The target was RusA, a prophage-encoded Holliday junction resolvase from Allisonella. The site was a largely helical surface with a strand running alongside it, and the binder was a 122-residue nanobody. All structures and changes in binding described here were computed rather than measured.

Target sequence: MKLIYEGKLPSLNELVDKGRTNRYVGARFKKRLTNKLAWIFKAQAKGKRYQEHVNIAIHCYEGSYRRDDDNVLSGACKVILDSLQVAGIIKNDSPRYVHLKPERFQSEDKSYYTVVEIEEADE

Starting nanobody: QVQLVESGGGLVQPGGSLRLSCAASGFNISDYYLTWVRQAPGKGPEWIADIVEDQVFNRDDSTKGRFTISRDNAKNTLYLQMTSLKPEDTALYYCTAVDPSGPPGPGTLRYRGPGTQVTVSS

Structure prediction before any mutation:
């Protein structure tokens, strides 16, 4: 199953910086973003759920070279895995059940988007 | 009080076009998860399209490319532009709104309008 978010996800540093500016605002920001992505992904999933082992590819397309790959990927993984659980698409993000493959790409049109591919895995 | 009121339905010939409106009051549509839904007599609801933060999700393959969801935040109004209408498009059309700051789930409060009837017939 393929899920898409069109937009710029916060990097790990950007998530941390929101908390330092105002701790209440930082926690609320992450929770609101997680819930919003859960709504978006649930709409795209059309009731599809995974109860068994899954492979999850998270392909982050960046519109510039300004952000480091490890911060982009860590930020995206943090929010997306939580969002998939909140949406009920995956049961949990334990390494026993989820095999995660994050990767950064450069977009050709300077847009920011993230592609999430979920498939049942062989045990 | 939160209200959604649809308008723009009616009788139209096959191949025709309509634009539906969903006027919102009591909240700011720019902050909400918005959906057009249709329901024909004796059938379950069919989700047509959603919009949130200017992202559009077409849910129904039979209307994709013919129906376009959009909004005007200044008028606090959601739109559904329908073209190439077919008899199969005959249904009650209504909009829904959800505050996406909360998680999705069966207990989530979803505001709904009374709907506007679209009838496509020769």
């Amino acid at each position: 199953m393929k899920l898409i978010y069109e937009g710029k996800l916060p990097s790990l540093n950007e998530l941390v910086d929101k908390g330092r500016t105002n701790r209440y605002v930082g926690a609320r920001f992450k929770k609101r973003l997680t819930n919003k992505l859960a709504w978006i992904f649930k709409a795209q999933a059309k009731g599809k759920r995974y109860q068994e082992h899954v492979n999850i590819a998270i392909h982050c397309y960046e519109g510039s070279y300004r952000r480091d790959d490890d911060n982009v990927l860590s930020g995206a993984c943090k929010v997306i895995l939580d969002s998939l659980q909140v949406a009920g698409i995956i049961k949990n993000d334990s390494p026993r059940y989820v095999h995660l493959k994050p990767e950064r790409f450069q977009s050709e049109d300077k847009s920011y988007y993230t592609v999430v591919e979920i498939e049942e895995a062989d045990e | 009080q939160v209200q959604l009121v649809e308008s723009g339905g009616g009788l139209v010939q096959p191949g025709g076009s309509l634009r539906l409106s969903c006027a919102a009051s009591g909240f700011n549509i720019s902050d909400y998860y918005l959906t057009w839904v249709r329901q024909a007599p004796g059938k379950g609801p069919e989700w047509i399209a959603d919009i949130v933060e200017d992202q559009v999700f077409n849910r129904d393959d039979s209307t994709k490319g013919r129906f376009t969801i959009s909004r005007d935040n200044a008028k606090n109004t959601l739109y559904l532009q329908m073209t190439s209408l077919k008899p199969e498009d005959t249904a009650l059309y209504y909009c829904t709104a959800v505050d996406p700051s909360g998680p999705p789930g069966p207990g989530t409060l979803r505001y709904r309008g009374p709907g506007t009837q679209v009838t496509v017939s020769s």

Numbering is sequential along each chain, not by an antibody scheme. At the start, binder Tyr33 in CDR1 and Val98, Pro100, Pro104 and Thr108 in CDR3 gathered around target Trp39, while the CDR3 backbone hydrogen-bonded to target Asn35 and Trp39. CDR2 covered target Lys36, Ile40, Ala43 and Gln44 and reached the strand at Tyr5 and Glu6. This design was the first baseline.

## Round 1: V52L, P103L

For the binder carrying V52L and P103L, predicted association was less favorable than for the baseline. Val52 in CDR2 had rested on target Ile40, and Pro103 in CDR3 on target Asn35. The variant could not be placed reliably, so neither leucine could be singled out as the cause.

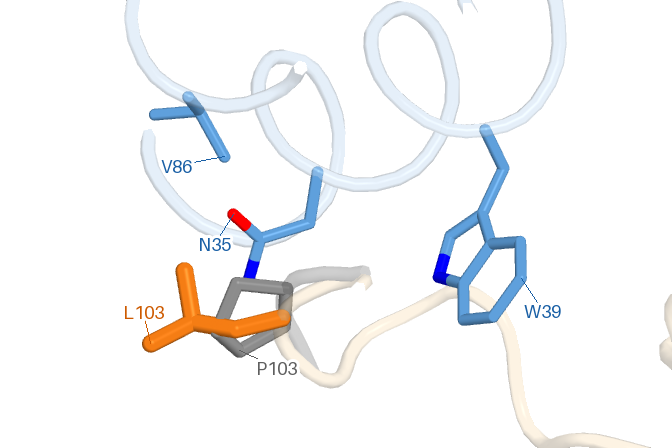
P103L near target Asn35, Trp39 and Val86, with the old side chain gray, the new one orange and target residues blue. Only one of the repeated predictions is pictured each time, with dashes for its possible hydrogen bonds; the text follows the consensus of the predictions, so the two can differ.

## Round 2: Y33F, Q55F, S101T

With Y33F, Q55F and S101T, the computed binding outlook was strongly negative. Tyr33 had touched target Trp39, Gln55 had hydrogen-bonded to the backbone of target Glu6, and Ser101 had met target Arg32 and Asn35. Phenylalanine cannot replace an amide's hydrogen bonds, but without a dependable pose that explanation remained a guess.

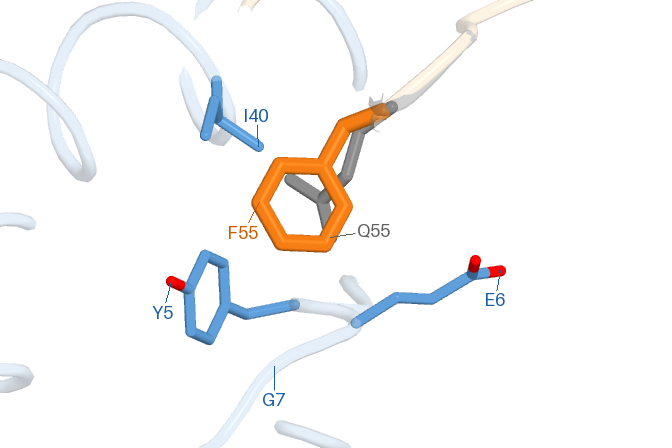
Q55F, laid onto the earlier pose, near target Tyr5, Glu6 and Ile40.

## Round 3: E53Y

The E53Y variant was predicted to engage the target about as strongly as the baseline. In CDR2, tyrosine still lay against target Lys36 but gave up glutamate's salt bridge. Gains elsewhere, including a hydrogen bond from the binder's Pro100 backbone to target Trp39, may have compensated. Glu53 was retained.

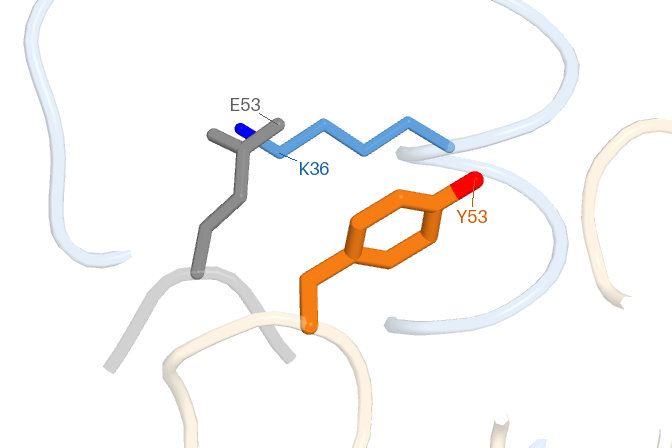
E53Y beside target Lys36.

## Round 4: S101D, P104L

S101D and P104L together were roughly neutral for predicted affinity. Asp101 formed salt bridges with target Arg28 and Arg32, while Leu104 kept target Trp39 but traded Ala38 and Lys42 for Asn35. The pose shifted, and binder Val52 left target Ile40. Gains and losses apparently cancelled, and the baseline stood.

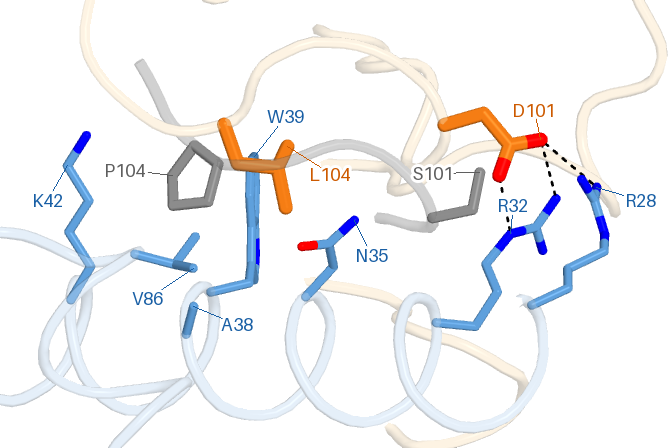
S101D and P104L with target Arg28, Arg32, Asn35 and Trp39.

## Round 5: F57P

With F57P, the modelled complex seemed more loosely bound. Phe57 in CDR2 had covered target Ile40 and Gln44, and no trustworthy pose emerged without it. Proline removes the aromatic surface and constrains the backbone, either of which could account for the loss.

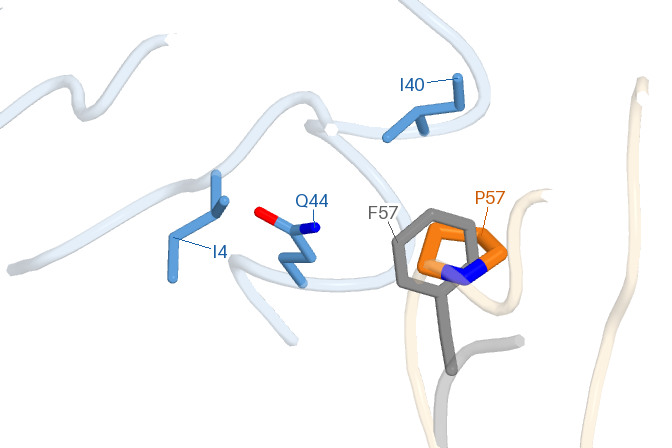
F57P near target Ile4, Ile40 and Gln44.

## Round 6: Y33F, D54S

For the binder carrying Y33F and D54S, predicted association was strongly favored, and this became the baseline. Phe33 kept target Trp39 and added Ala43. In CDR2, Asp54 had lacked a lasting partner, whereas Ser54 hydrogen-bonded to target Glu6. Removing a hydroxyl from a nonpolar patch and a negative charge near a glutamate could both have helped, though their effects were not separated.

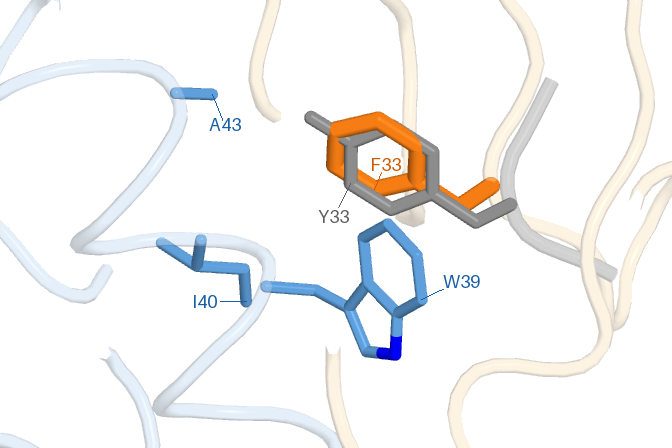
Y33F with target Trp39, Ile40 and Ala43.

## Round 7: V98I

For V98I, the computed binding outlook was sharply negative. Isoleucine touched target Trp39 as valine had, but binder Pro100 no longer lay against target Lys36. The contacts hardly explained so large a drop; perhaps the extra carbon disturbed the seating of CDR3.

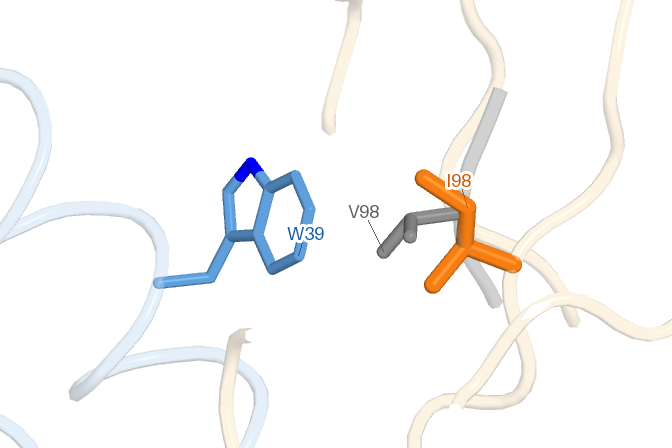
V98I beside target Trp39.

## Round 8: Q55F, V98S, L109Y

The variant with Q55F, V98S and L109Y was predicted to engage the target far less strongly than the baseline. Phe55 lay on target Tyr5, Glu6 and Ile40 but lost glutamine's hydrogen bonds to the backbone of target Ile4 and Glu6. Ser98 offered target Trp39 a smaller, polar neighbor, and position 109 in CDR3 remained without a stable contact. The backbone bond between binder Pro100 and target Lys36 also went, so both loops may have suffered.

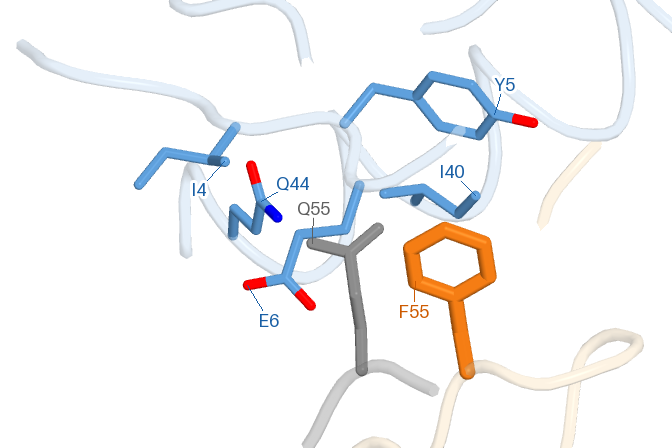
Q55F with target Ile4, Tyr5, Glu6 and Ile40.

## Round 9: Q55G, N58D, S101G

Q55G, N58D and S101G greatly reduced predicted affinity, leaving no reliable pose. The glycines removed side chains that had met the target's strand and its Arg32, and may have loosened both loops. Asn58 in CDR2 had only grazed target Lys46.

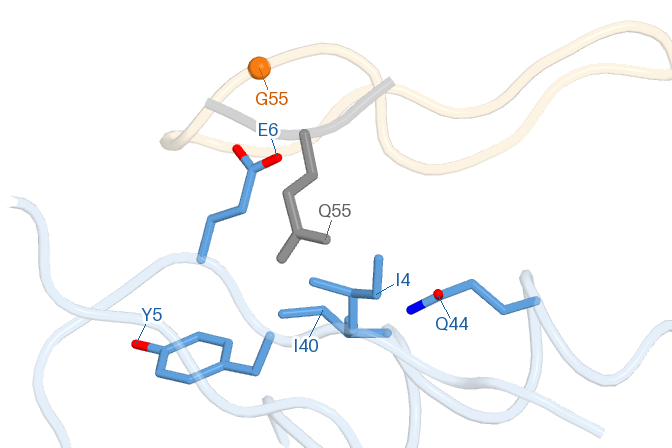
Q55G, laid onto the earlier pose, near target Ile4, Tyr5 and Glu6.

## Round 10: G102T

With G102T, the modelled complex seemed more tightly bound, and the mutation joined the baseline. This CDR3 position kept its backbone hydrogen bond to target Trp39, while binder Pro104 gained target Val86. The threonine side chain made no new contact itself, so it may have helped by restricting a loop that glycine had left flexible.

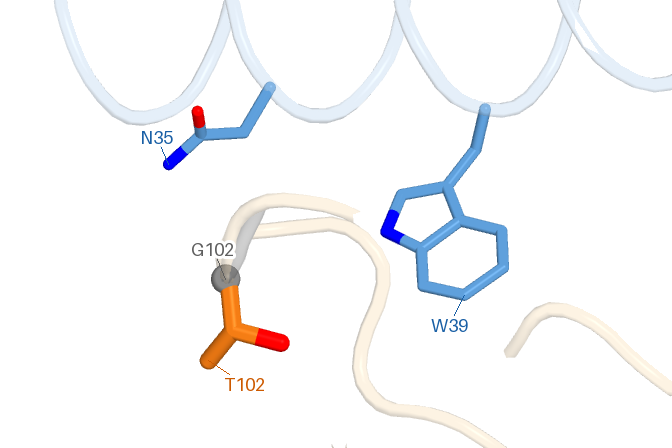
G102T near target Asn35 and Trp39.

## Round 11: P103S, P104L

For the binder carrying P103S and P104L, predicted association was heavily disfavored. Ser103 left target Asn35 to hydrogen-bond with Lys31, and Leu104 met target Asn35 and Trp39 but lost Ala38, Lys42 and Val86. The pose moved, breaking the bond from binder Ser54 to target Glu6. The paired prolines probably shaped CDR3 in a way that also kept CDR2 in position.

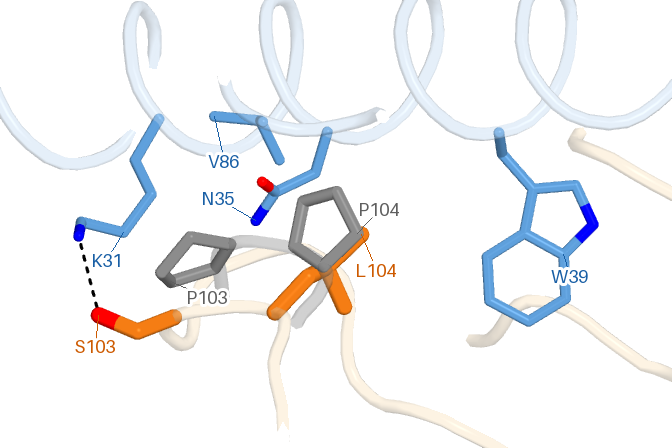
P103S and P104L, with the old binder laid onto the new pose, near target Lys31, Asn35 and Trp39.

## Round 12: Q55M, D99L, S101I

With Q55M, D99L and S101I, the computed binding outlook was negative. Met55 lay along the target strand without hydrogen-bonding to it, and Ile101 stayed against target Arg32 but lost serine's hydrogen bond there. Leu99 in CDR3 gave up a marginal contact with target Trp39. Nonpolar contact seemed a poor exchange for the polar bonds.

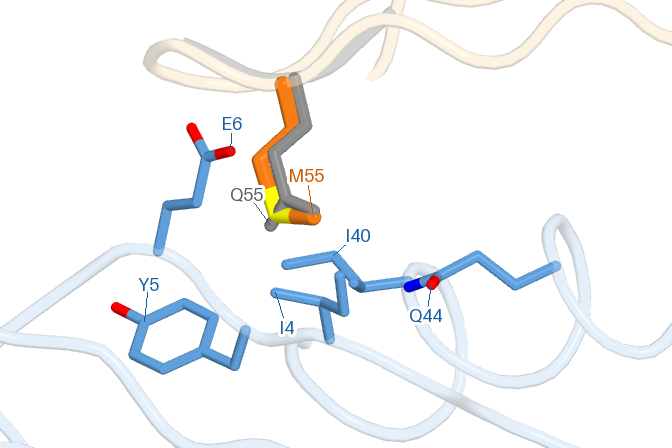
Q55M with target Ile4, Tyr5, Glu6 and Ile40.

## Round 13: E53Q, S101E, T102A

The variant with E53Q, S101E and T102A was predicted to bind much more weakly than the baseline. Gln53 left target Lys36 for the backbone of Glu6, while binder Gln55 lost its bond to target Ile4. Glu101 gained a salt bridge to target Arg32, and Ala102 kept the backbone bond to target Trp39. Since E53Y had tolerated losing the Lys36 bridge, the CDR2 rearrangement or the CDR3 changes were likelier causes.

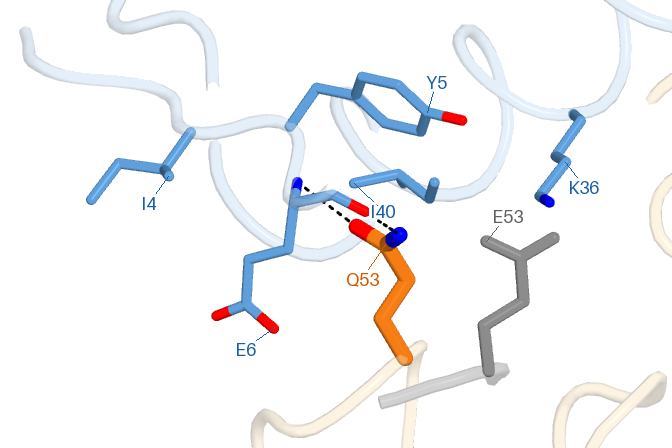
E53Q with target Tyr5, Glu6, Lys36 and Ile40.

## Round 14: D50V, P103H

D50V and P103H together lowered predicted affinity sharply. Asp50 in CDR2 had only brushed target Ala43, and Pro103 had rested on target Asn35. Either change might have altered a loop's shape, but the pose was too uncertain to tell.

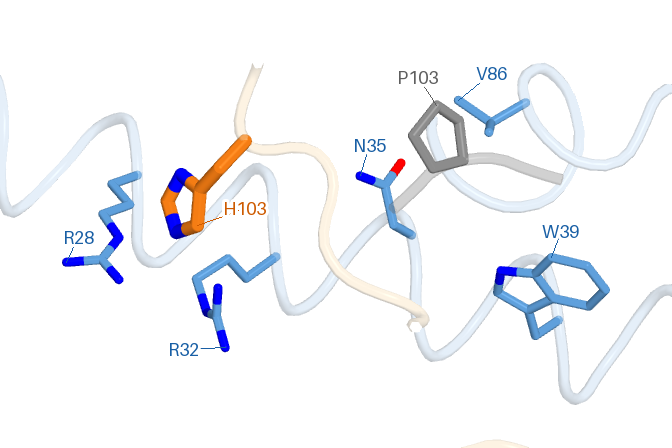
P103H, laid onto the earlier pose, near target Arg32, Asn35 and Trp39.

## Round 15: T102A, P103G, T108S

With T102A, P103G and T108S, the modelled complex seemed far more loosely bound. The backbone bond to target Trp39 slipped from binder position 102 to Gly103, although Ser108 still touched that ring. Binder Ser54 and Pro100 lost their hydrogen bonds to target Glu6 and Lys36, respectively. The smaller residues probably let CDR3 settle differently.

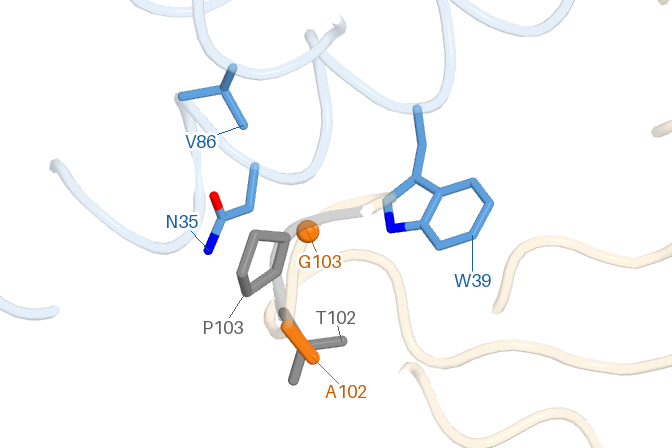
T102A and P103G near target Asn35, Trp39 and Val86.

## Round 16: F33M, V52L, T102L

For the binder carrying F33M, V52L and T102L, predicted association was favored, and all three entered the baseline. Met33 kept target Trp39 but not Ala43, Leu52 stayed on target Ile40, and Leu102 preserved the backbone bond to Trp39. Binder framework residue Asp61 gained a salt bridge with target Lys46, while binder Pro100 and Pro104 shed some contacts. No single mutation could take the credit, though the tolerance of Leu52 here cast suspicion on P103L in round 1.

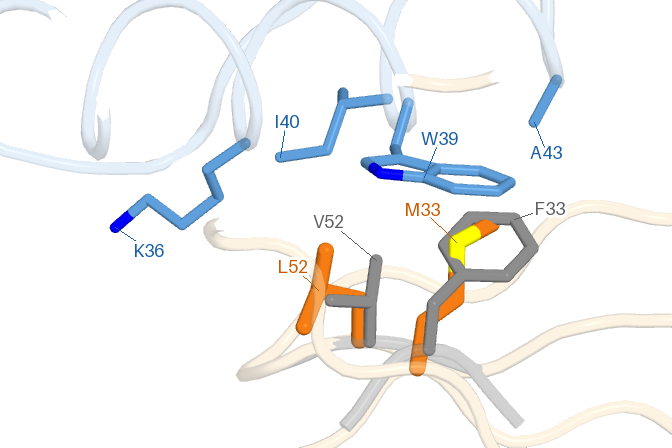
F33M and V52L with target Lys36, Trp39, Ile40 and Ala43.

## Round 17: V98R, S101T, P103S

With V98R, S101T and P103S, the computed binding outlook was much poorer. Arg98 brought bulk and charge against target Trp39, Thr101 lost the hydrogen bond to target Arg32, and Ser103 replaced proline's packing on target Asn35 with a hydrogen bond. The binder's Asp61 salt bridge also disappeared. Crowding at the tryptophan and a slacker loop were both plausible causes.

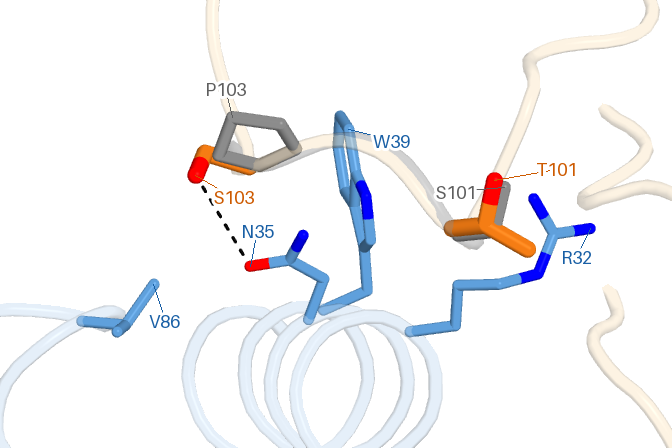
S101T and P103S near target Arg32, Asn35 and Trp39.

## Round 18: L52E

The L52E variant was predicted to engage the target far less strongly than the baseline. Glutamate abandoned target Ile40 for a salt bridge with Lys36, and binder Glu53 stopped packing against that lysine. Binder Ser54 lost its bond to target Glu6, and Gln55 its contact with target Tyr5. The new ion pair apparently could not repay a lost hydrophobic contact and a disturbed CDR2.

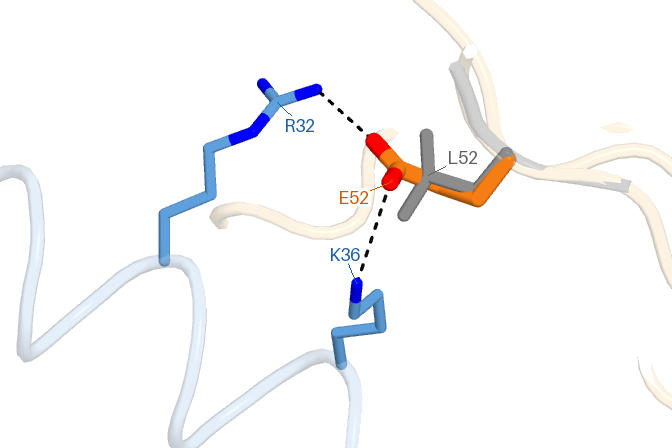
L52E, with the old binder laid onto the new pose, near target Arg32 and Lys36.

## What the predictions favored

The best design came from round 16 and differed from the start by Y33M, V52L, D54S and G102L. Its predicted binding was far better, and its interface was modelled with confidence.

Final nanobody: QVQLVESGGGLVQPGGSLRLSCAASGFNISDYMLTWVRQAPGKGPEWIADILESQVFNRDDSTKGRFTISRDNAKNTLYLQMTSLKPEDTALYYCTAVDPSLPPGPGTLRYRGPGTQVTVSS

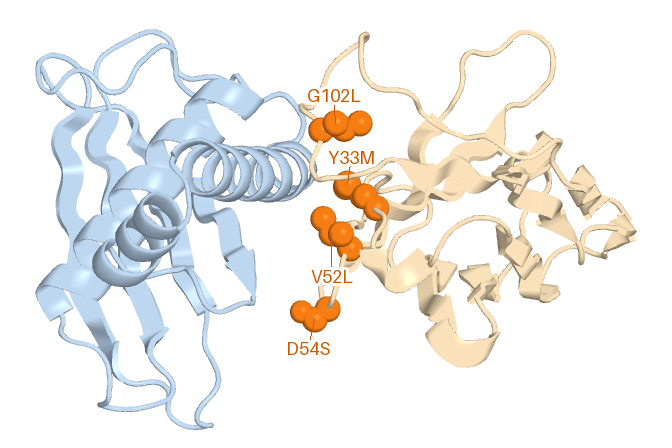
The whole final complex, with the target pale blue, the binder pale orange and side chains that differ from the start as orange spheres.

The predictions favored a nonpolar cover for target Trp39 and Ile40. On the binder, that meant phenylalanine or methionine at 33, valine or leucine at 52, phenylalanine at 57 and valine at 98. V98I, F57P and L52E each hurt on their own, making them the clearest changes to avoid.

Around that core, the preferred binders used well-placed polar groups: Ser54 and Gln55 for the target strand, Ser101 for target Arg32, and Asp61 for target Lys46. Every variant replacing Gln55 fared worse, although each carried other mutations. Salt bridges alone were a poor guide, since binder Glu53 could become tyrosine at little cost and newly introduced bridging charges brought no net gain.

In CDR3, the models preferred threonine or leucine to glycine at 102, with the backbone still bonded to target Trp39, followed by Pro103 and Pro104. Every combination that removed Pro103 lost ground, so the predictions favored keeping this loop constrained against the target helix.